# Building a helical minibinder against a PC4-like domain: a case study in interface chemistry

The target is a transcriptional coactivator p15 (PC4) C-terminal domain-containing protein from Planctomycetota. The binder is a 92-residue helical minibinder. Structures and outcomes alike are computed, not measured: each verdict on binding is a prediction that rests on how favorable the modeled interface looks.

Target sequence: MKPVHVIRLRGITASVFANIAETKNGDVTFHKVSMQRTYKDGSEFKTTSTFGRDDLPIVRLLTDRAWQFILDTEATRGREENSAE

Starting design: GLNDFEKFMLSMSVREKLDYAKELVEEGNEDYILMLISASKDFKKTKDPDIKKEAAKVFREAAELEADDEEMSESLEKKAEELEEEAEELEQ

Folding the sequences together gives this model.
């Protein structure tokens, strides 16, 4: 339910969520990433799921780090499920 | 449809949002910024003055953690002041 991992840089956040899909071979855990940006609108900060040009290098960095986390997490889960030792 | 962050926010009561934000601030987990900004309208809508006072305290603690970001820190303090005023009005 709550994110399993969050990465934030300069007002941009990548939140990683675990989801379960039911398949004919049993349940499979998969991960999805939500991206948010906080910005100032007048005197208040707000959030959005859209990004301007100058945000994109940061978005790229955060999605790469989230991707690496997901790969590592799913690889560790696979070894634990297959381990006889 | 709703993305997973939106679903997460909708899955929580205002009390649950407050407790999670408090945990993040206490841990120094920078997620508190996204959480506090995203939940601010819920804290404003509640008619429970104790929740408003507790939320104001969390906003002030977050503002102290954000001392190097003057715009963010001032915005967080302003939210705390607004919540305190609203709580006093509800108690009158």
């Amino acid at each position: 339910m709550k994110p399993v991992h969050v990465i934030r840089l300069r007002g941009i956040t990548a939140s990683v969520f675990a989801n379960i899909a039911e398949t004919k071979n049993g349940d499979v855990t998969f991960h999805k990433v939500s991206m948010q940006r906080t910005y100032k609108d007048g005197s208040e900060f707000k959030t959005t799921s859209t990004f301007g040009r100058d945000d994109l290098p940061i978005v790229r960095l955060l999605t790469d780090r989230a991707w690496q986390f997901i790969l590592d997490t799913e690889a560790t889960r696979g070894r634990e499920e297959n381990s006889a030792e | 449809g709703l993305n997973d962050f939106e679903k997460f926010m909708l899955s929580m009561s205002v009390r649950e949002k407050l407790d999670y934000a408090k945990e993040l601030v206490e841990e120094g987990n920078e997620d508190y910024i996204l959480m506090l900004i995203s939940a601010s309208k819920d804290f404003k809508k509640t008619k429970d003055p104790d929740i408003k006072k507790e939320a104001a305290k969390v906003f002030r603690e977050a503002a102290e953690l954000e001392a190097d970001d003057e715009e963010m820190s001032e915005s967080l303090e302003k939210k705390a002041e607004e919540l305190e005023e609203e709580a006093e009005e509800l108690e009158q």

The starting design lays its helices against a largely β-stranded face of the target. On helix 1, the binder's D4 forms a salt bridge with the target's K32 and a hydrogen bond to N19, while F5 and F8 sit against F17; F8 also covers M1, K2 and P3. On helix 2, Y20 rests on K2. Helix 3 supplies the middle of the interface: D31 lies against V6, I33 against R8, L34 against T13, Q36 and T47, and I37 against T38, F45, K46 and T47. On helix 5, E71 pairs with K40, M72 and S75 touch F45, and K79 pairs with E44. The site thus mixes basic residues, exposed aromatics and polar strand residues. Each variant below is compared with the parent, the best design so far.

## 1. E30Q, S38E and E71V

This variant carries three mutations: E30Q in a loop, S38E on helix 3 and E71V on helix 5. It is a poorer predicted binder, and the parent stands. In the parent, E30 and S38 have only marginal contact with the target's R8 and T47, whereas E71 forms a salt bridge with K40. Valine cannot form that bridge, which may contribute, but the model no longer places this binder with confidence, so the three effects cannot be separated.

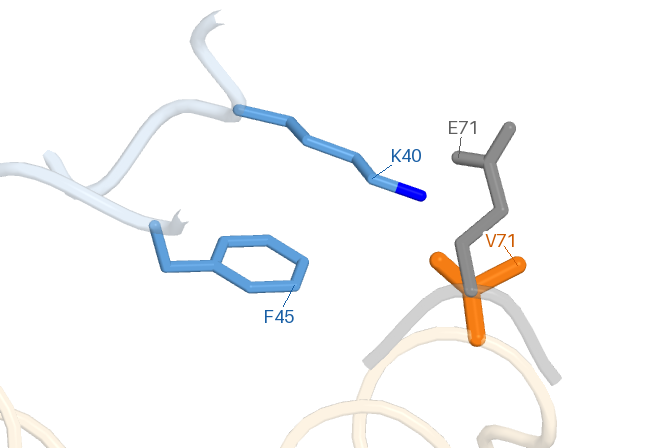
Close-up of E71V near the target's K40 and F45, with the old side chain gray, the new one orange and the target's residues blue. The close-ups each come from a single predicted structure, whose polar contacts are dashed; the discussion ignores those that don't recur across predictions.

## 2. F5Y and L34F

F5Y adds a hydroxyl on helix 1, and L34F puts an aromatic ring on helix 3. Predicted affinity falls, so neither mutation is kept. The parent's F5 lies against F17 and Q36, and L34 nestles among T13, Q36 and T47. A bulkier ring at 34 may suit that setting less well than leucine, but again the modeled pose is uncertain and the pair cannot be untangled.

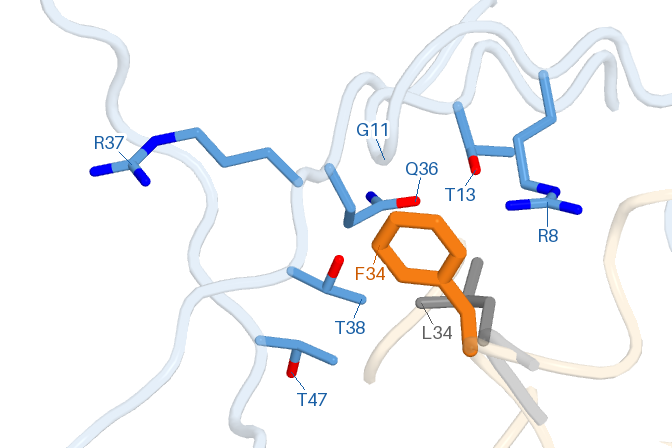
Close-up of L34F with the target's R8, G11, T13, Q36, R37, T38 and T47.

## 3. D4K, Y20H and I37V

Here D4K reverses a charge on helix 1, Y20H changes the ring on helix 2, and I37V trims a side chain on helix 3. The combination is predicted to be harmful and is set aside. D4 faces the target's K32, so lysine would replace attraction with repulsion there, a plausible part of the loss. Y20 covers K2, and I37 covers T38, F45, K46 and T47. With no trustworthy pose for the variant, blame cannot be assigned.

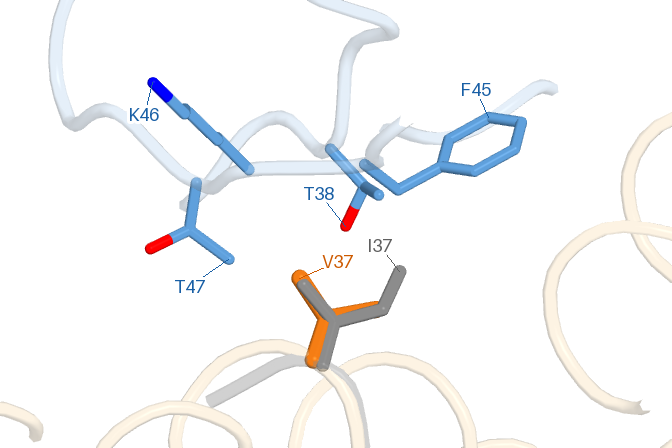
Close-up of I37V with the target's T38, F45, K46 and T47.

## 4. S75W

A single mutation, S75W, replaces a small polar residue on helix 5 with a large aromatic one. It is a better predicted binder and becomes the parent. Serine touches only the target's F45; tryptophan covers both F45 and E44 and also hydrogen-bonds to E44. The neighboring K79 gives up its packing against E44. The larger aromatic surface beside F45 probably explains the gain, and here the credit belongs to one mutation.

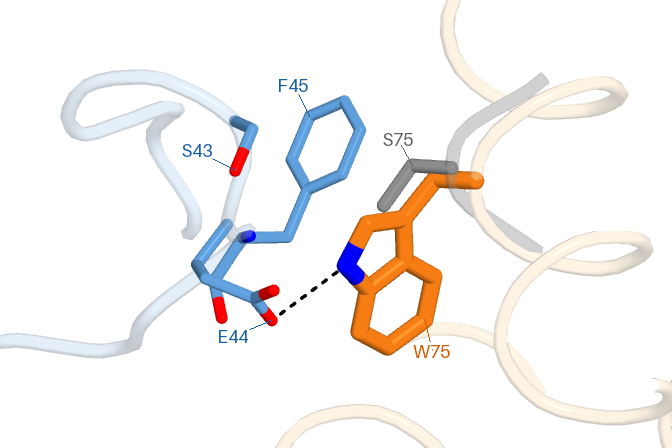
Close-up of S75W with the target's S43, E44 and F45.

## 5. D4R, E30D and E71D

D4R reverses the charge on helix 1, while E30D and E71D each shorten an acid. Predicted affinity rises, and all three mutations are carried forward. R4 gives up the salt bridge with K32 but keeps its contact with F17 and its backbone hydrogen bond to S34, and it gains a hydrogen bond to N19. D30 now sits against R8, where an acid is a sensible partner for a base, and D71 preserves the bridge to K40. Which mutation matters most is unresolved.

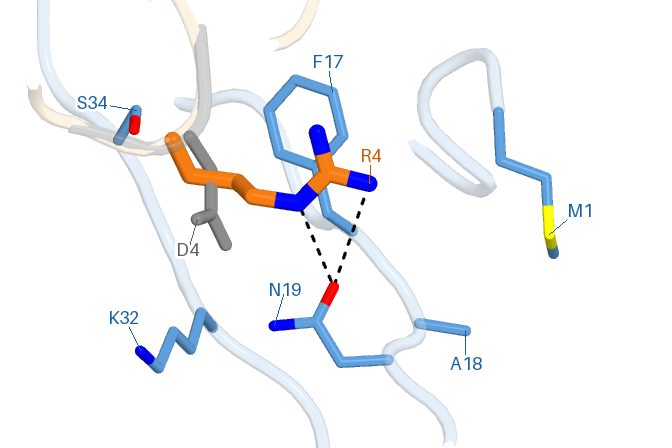
Close-up of D4R with the target's M1, F17, A18, N19, K32 and S34.

## 6. S38K

S38K places a long, charged side chain on helix 3. Alone, it makes a poorer predicted binder, and S38 is retained. The contacts do not readily explain this: K38 gains hydrogen bonds to the target's Q36 and T47 and packs against T47, and E66 gains a salt bridge with R8. Against that, F5 loses its backbone hydrogen bond to S34, I33 its contact with R8, and L34 its contact with T47. More contacts, evidently, need not mean a better prediction.

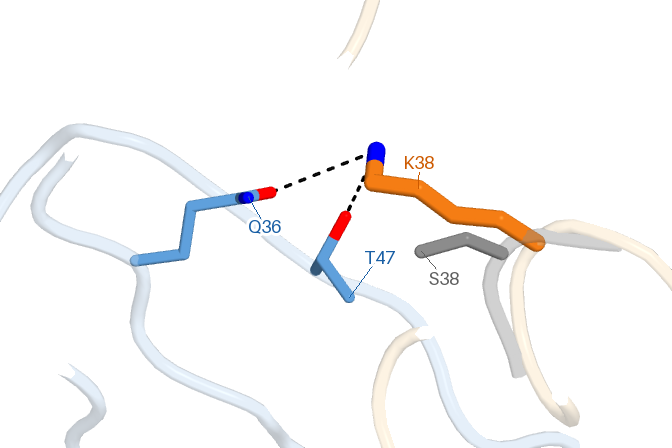
Close-up of S38K with the target's Q36 and T47.

## 7. D31I, I33P and S40F

All three mutations lie on helix 3: D31I, I33P and S40F. The variant is a better predicted binder and becomes the new parent. I31 still lies against V6, and P33 still lies against R8; F40 has no steady contact with the target, as was true of S40. A greasy side chain probably suits V6 better than an acid does. Elsewhere, D30 gains a backbone hydrogen bond to R8, E66 a salt bridge with R8, and L34 a contact with T38, while F5 loses its backbone hydrogen bond to S34. The three mutations share the credit.

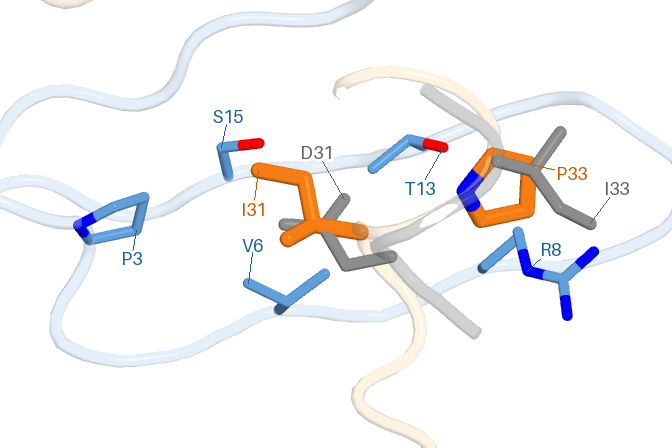
Close-up of D31I and I33P with the target's P3, V6, R8, T13 and S15.

## 8. F5Y and L34F

F5Y and L34F return together, now in the improved background. Predicted affinity falls steeply, and the parent is unchanged. This time the contacts are visible: Y5 moves from Q36 to F17, and F34 keeps Q36, T38 and T47 but loses T13. The poorer fit of a larger ring at 34 may be part of the cause, though these modest shifts hardly account for so large a drop, and the two mutations have never been tested apart.

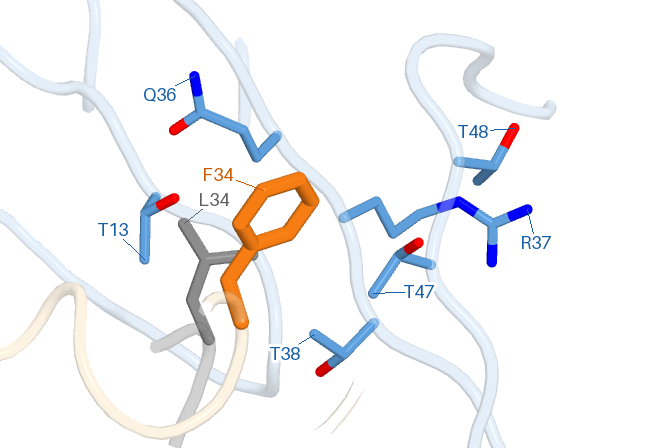
Close-up of L34F with the target's T13, Q36, R37, T38, T47 and T48.

## 9. R4K, E23I and N29L

R4K keeps the positive charge on helix 1, E23I removes an acid from helix 2, and N29L makes a loop residue greasy. Together they are predicted to be harmful, and none is adopted. K4 retains both the contact with F17 and the hydrogen bond to N19. The clearest loss is at 23, where glutamate's salt bridge with the target's K2 disappears because isoleucine has no charge. L29 also loses a marginal contact with V6. The loss at 23 is a likely contributor, not a proven cause.

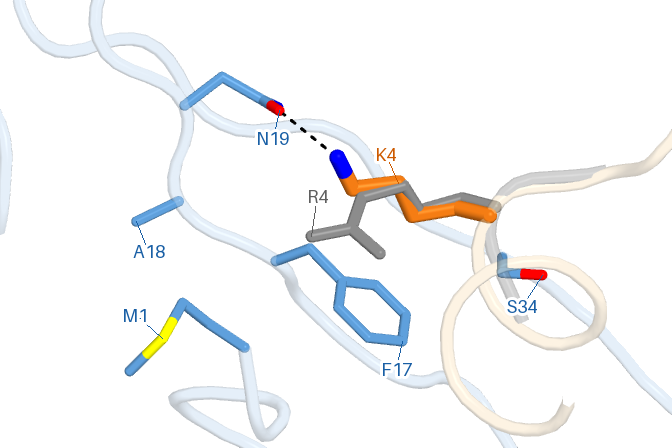
Close-up of R4K with the target's M1, F17, A18, N19 and S34.

## 10. R4D and P33L

R4D restores the original acid on helix 1, and P33L puts leucine on helix 3. The result is a poorer predicted binder, so R4 and P33 stay. D4 regains its salt bridge with K32 but loses the hydrogen bond to N19, and L33 still touches R8. Farther away, L34 loses T38, and D71 loses its packing against K40 and F45. Those losses may outweigh the regained bridge, but the pair leaves each mutation's share open.

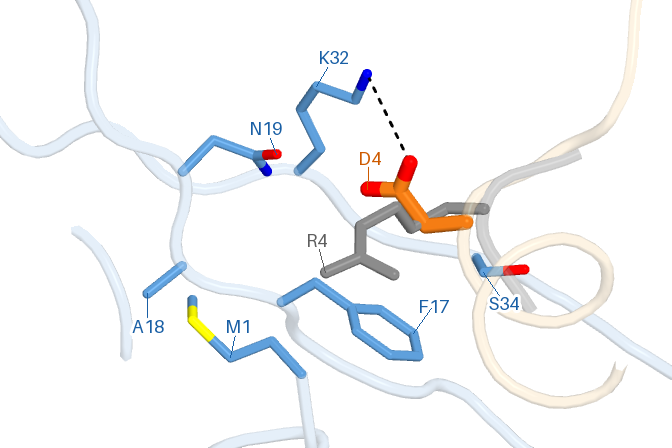
Close-up of R4D with the target's M1, F17, A18, N19, K32 and S34.

## 11. I31F and I37V

I31F enlarges one helix 3 side chain, and I37V trims another. Predicted affinity rises, and both mutations enter the parent. F31 keeps V6 and adds P3, while V37 holds all four of isoleucine's partners: T38, F45, K46 and T47. The broader greasy contact at 31 is a reasonable explanation, even though D30 loses its backbone hydrogen bond to R8 and L34 its contact with T38.

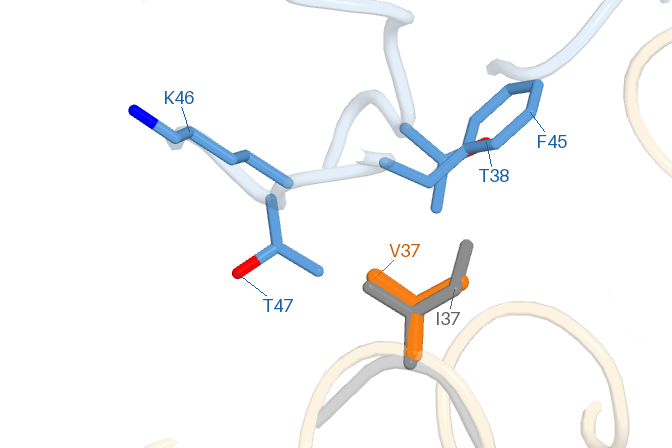
Close-up of I37V with the target's T38, F45, K46 and T47.

## 12. V37I and E66A

V37I restores isoleucine on helix 3, and E66A removes an acid from helix 4. The pair is predicted to be harmless but no improvement, so the parent stays. I37 touches the same four target residues as V37. A66 loses the salt bridge with R8, and D30's bridge to R8 goes too. These charge pairs may add little to the prediction, unless the change at 37 offsets their loss.

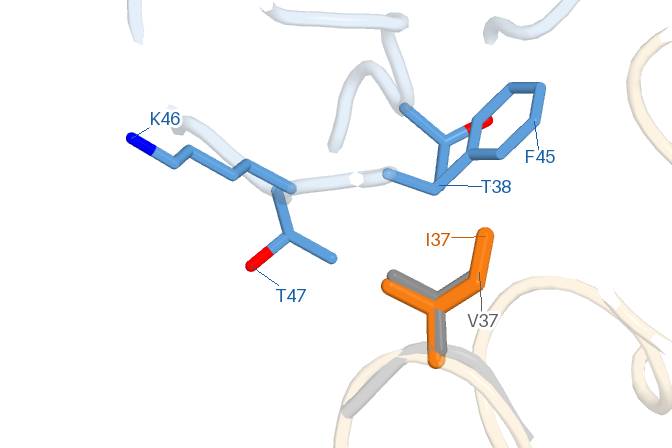
Close-up of V37I with the target's T38, F45, K46 and T47.

## 13. E23M and F31K

E23M replaces an acid on helix 2, and F31K replaces an aromatic on helix 3. This is a poorer predicted binder, and neither mutation is kept. M23 has only a slight contact with K2 in place of a salt bridge, and K31 holds V6 but loses P3. A charged side chain is probably a weaker match for that greasy patch. F5 and L34 each gain a contact, yet E66 loses its bridge to R8.

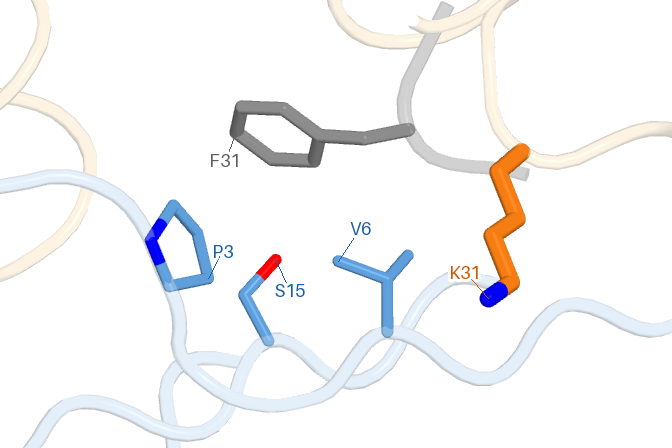
Close-up of F31K with the target's P3, V6 and S15.

## 14. E23D and F31W

E23D shortens the helix 2 acid, and F31W enlarges the helix 3 aromatic. Predicted affinity is essentially level, and the parent is kept. W31 covers P3 and V6 as F31 does, and adds packing and a hydrogen bond to S15. D23, however, loses its steady contact with K2, perhaps because it is shorter. Gain and loss may cancel, but the pair cannot show that.

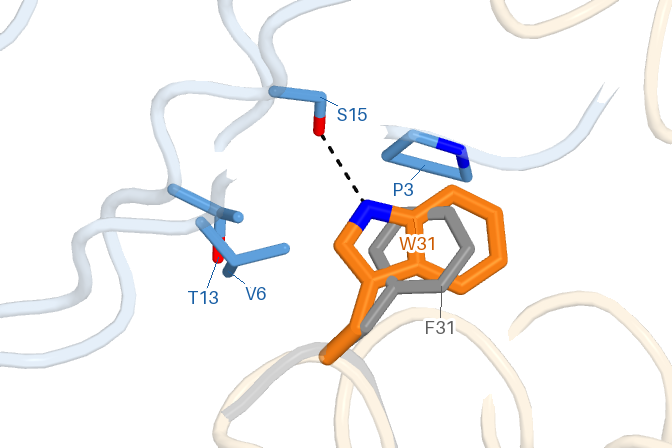
Close-up of F31W with the target's P3, V6, T13 and S15.

## 15. Y20L and D71P

Y20L swaps an aromatic for an aliphatic on helix 2, and D71P puts proline into helix 5. The variant matches the parent in predicted binding and is not carried forward. L20 still covers K2. P71 keeps F45 but, having no charge, loses the salt bridge with K40. E27 gains a bridge to K2, which may compensate, while F8 loses P3.

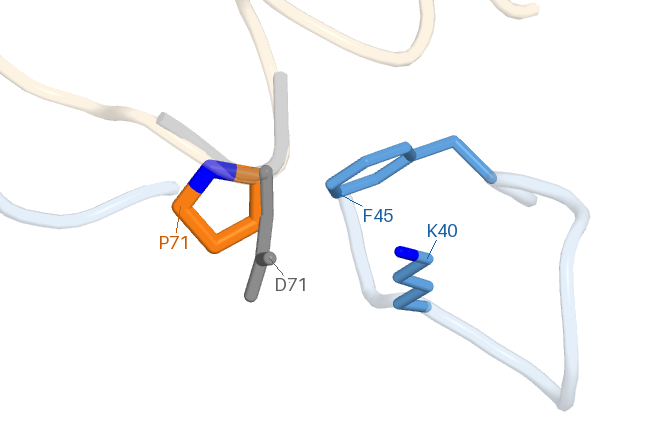
Close-up of D71P with the target's K40 and F45.

## 16. Y20D, F31H and W75V

Y20D, F31H and W75V alter helices 2, 3 and 5 at once. The variant is a far poorer predicted binder, and the parent remains. In that parent, Y20 covers K2, F31 covers P3 and V6, and W75 packs on E44 and F45 with a hydrogen bond to E44. Valine offers much less surface than tryptophan, a likely part of the loss, but the model finds no dependable pose from which to divide the blame.

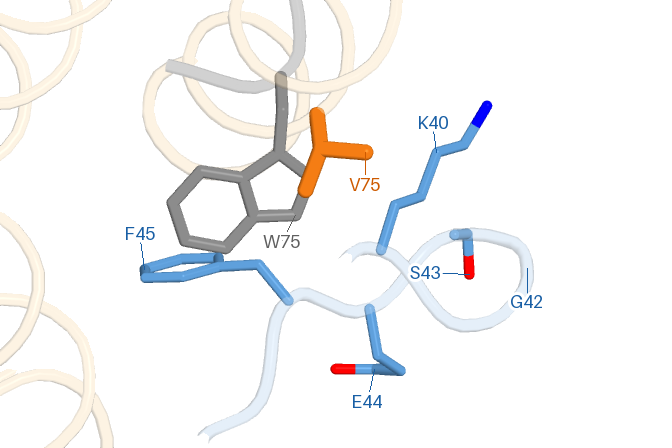
Close-up of W75V with the target's K40, G42, S43, E44 and F45.

## The final design

The best design is the parent that emerged from the eleventh variant. It carries D4R, E30D, D31F, I33P, I37V, S40F, E71D and S75W, and it is a far better predicted binder than the starting design.

Final design: GLNRFEKFMLSMSVREKLDYAKELVEEGNDFYPLMLVSAFKDFKKTKDPDIKKEAAKVFREAAELEADDEDMSEWLEKKAEELEEEAEELEQ

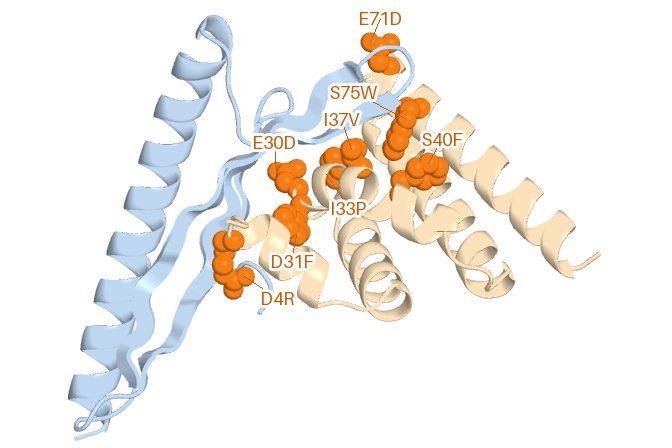
The whole final complex, with the target pale blue, the binder pale orange and the side chains that differ from the start shown as orange spheres.

## What this target wants from a binder

The predictions favor a broad aromatic at binder position 75, against the target's F45 and E44; this is the clearest lesson, since S75W was tested alone. At 31, beside P3 and V6, they favor a greasy side chain, with phenylalanine and tryptophan both acceptable and lysine doubtful. Position 37 accepts valine or isoleucine against T38, F45, K46 and T47. Leucine is the safer choice at 34, because both variants with phenylalanine there fared worse, though always alongside F5Y.

Around the edge, acids suit the target's basic residues: D30 and E66 near R8, E23 near K2, D71 near K40. No single bridge is shown to be essential, since variants lacking some of them held level. At 4, arginine sits in the best design, but its own contribution is unproven. What to avoid is clearest at 38, where lysine alone lowers predicted affinity despite its added contacts: a new contact is worth having only if the rest of the interface stays in place.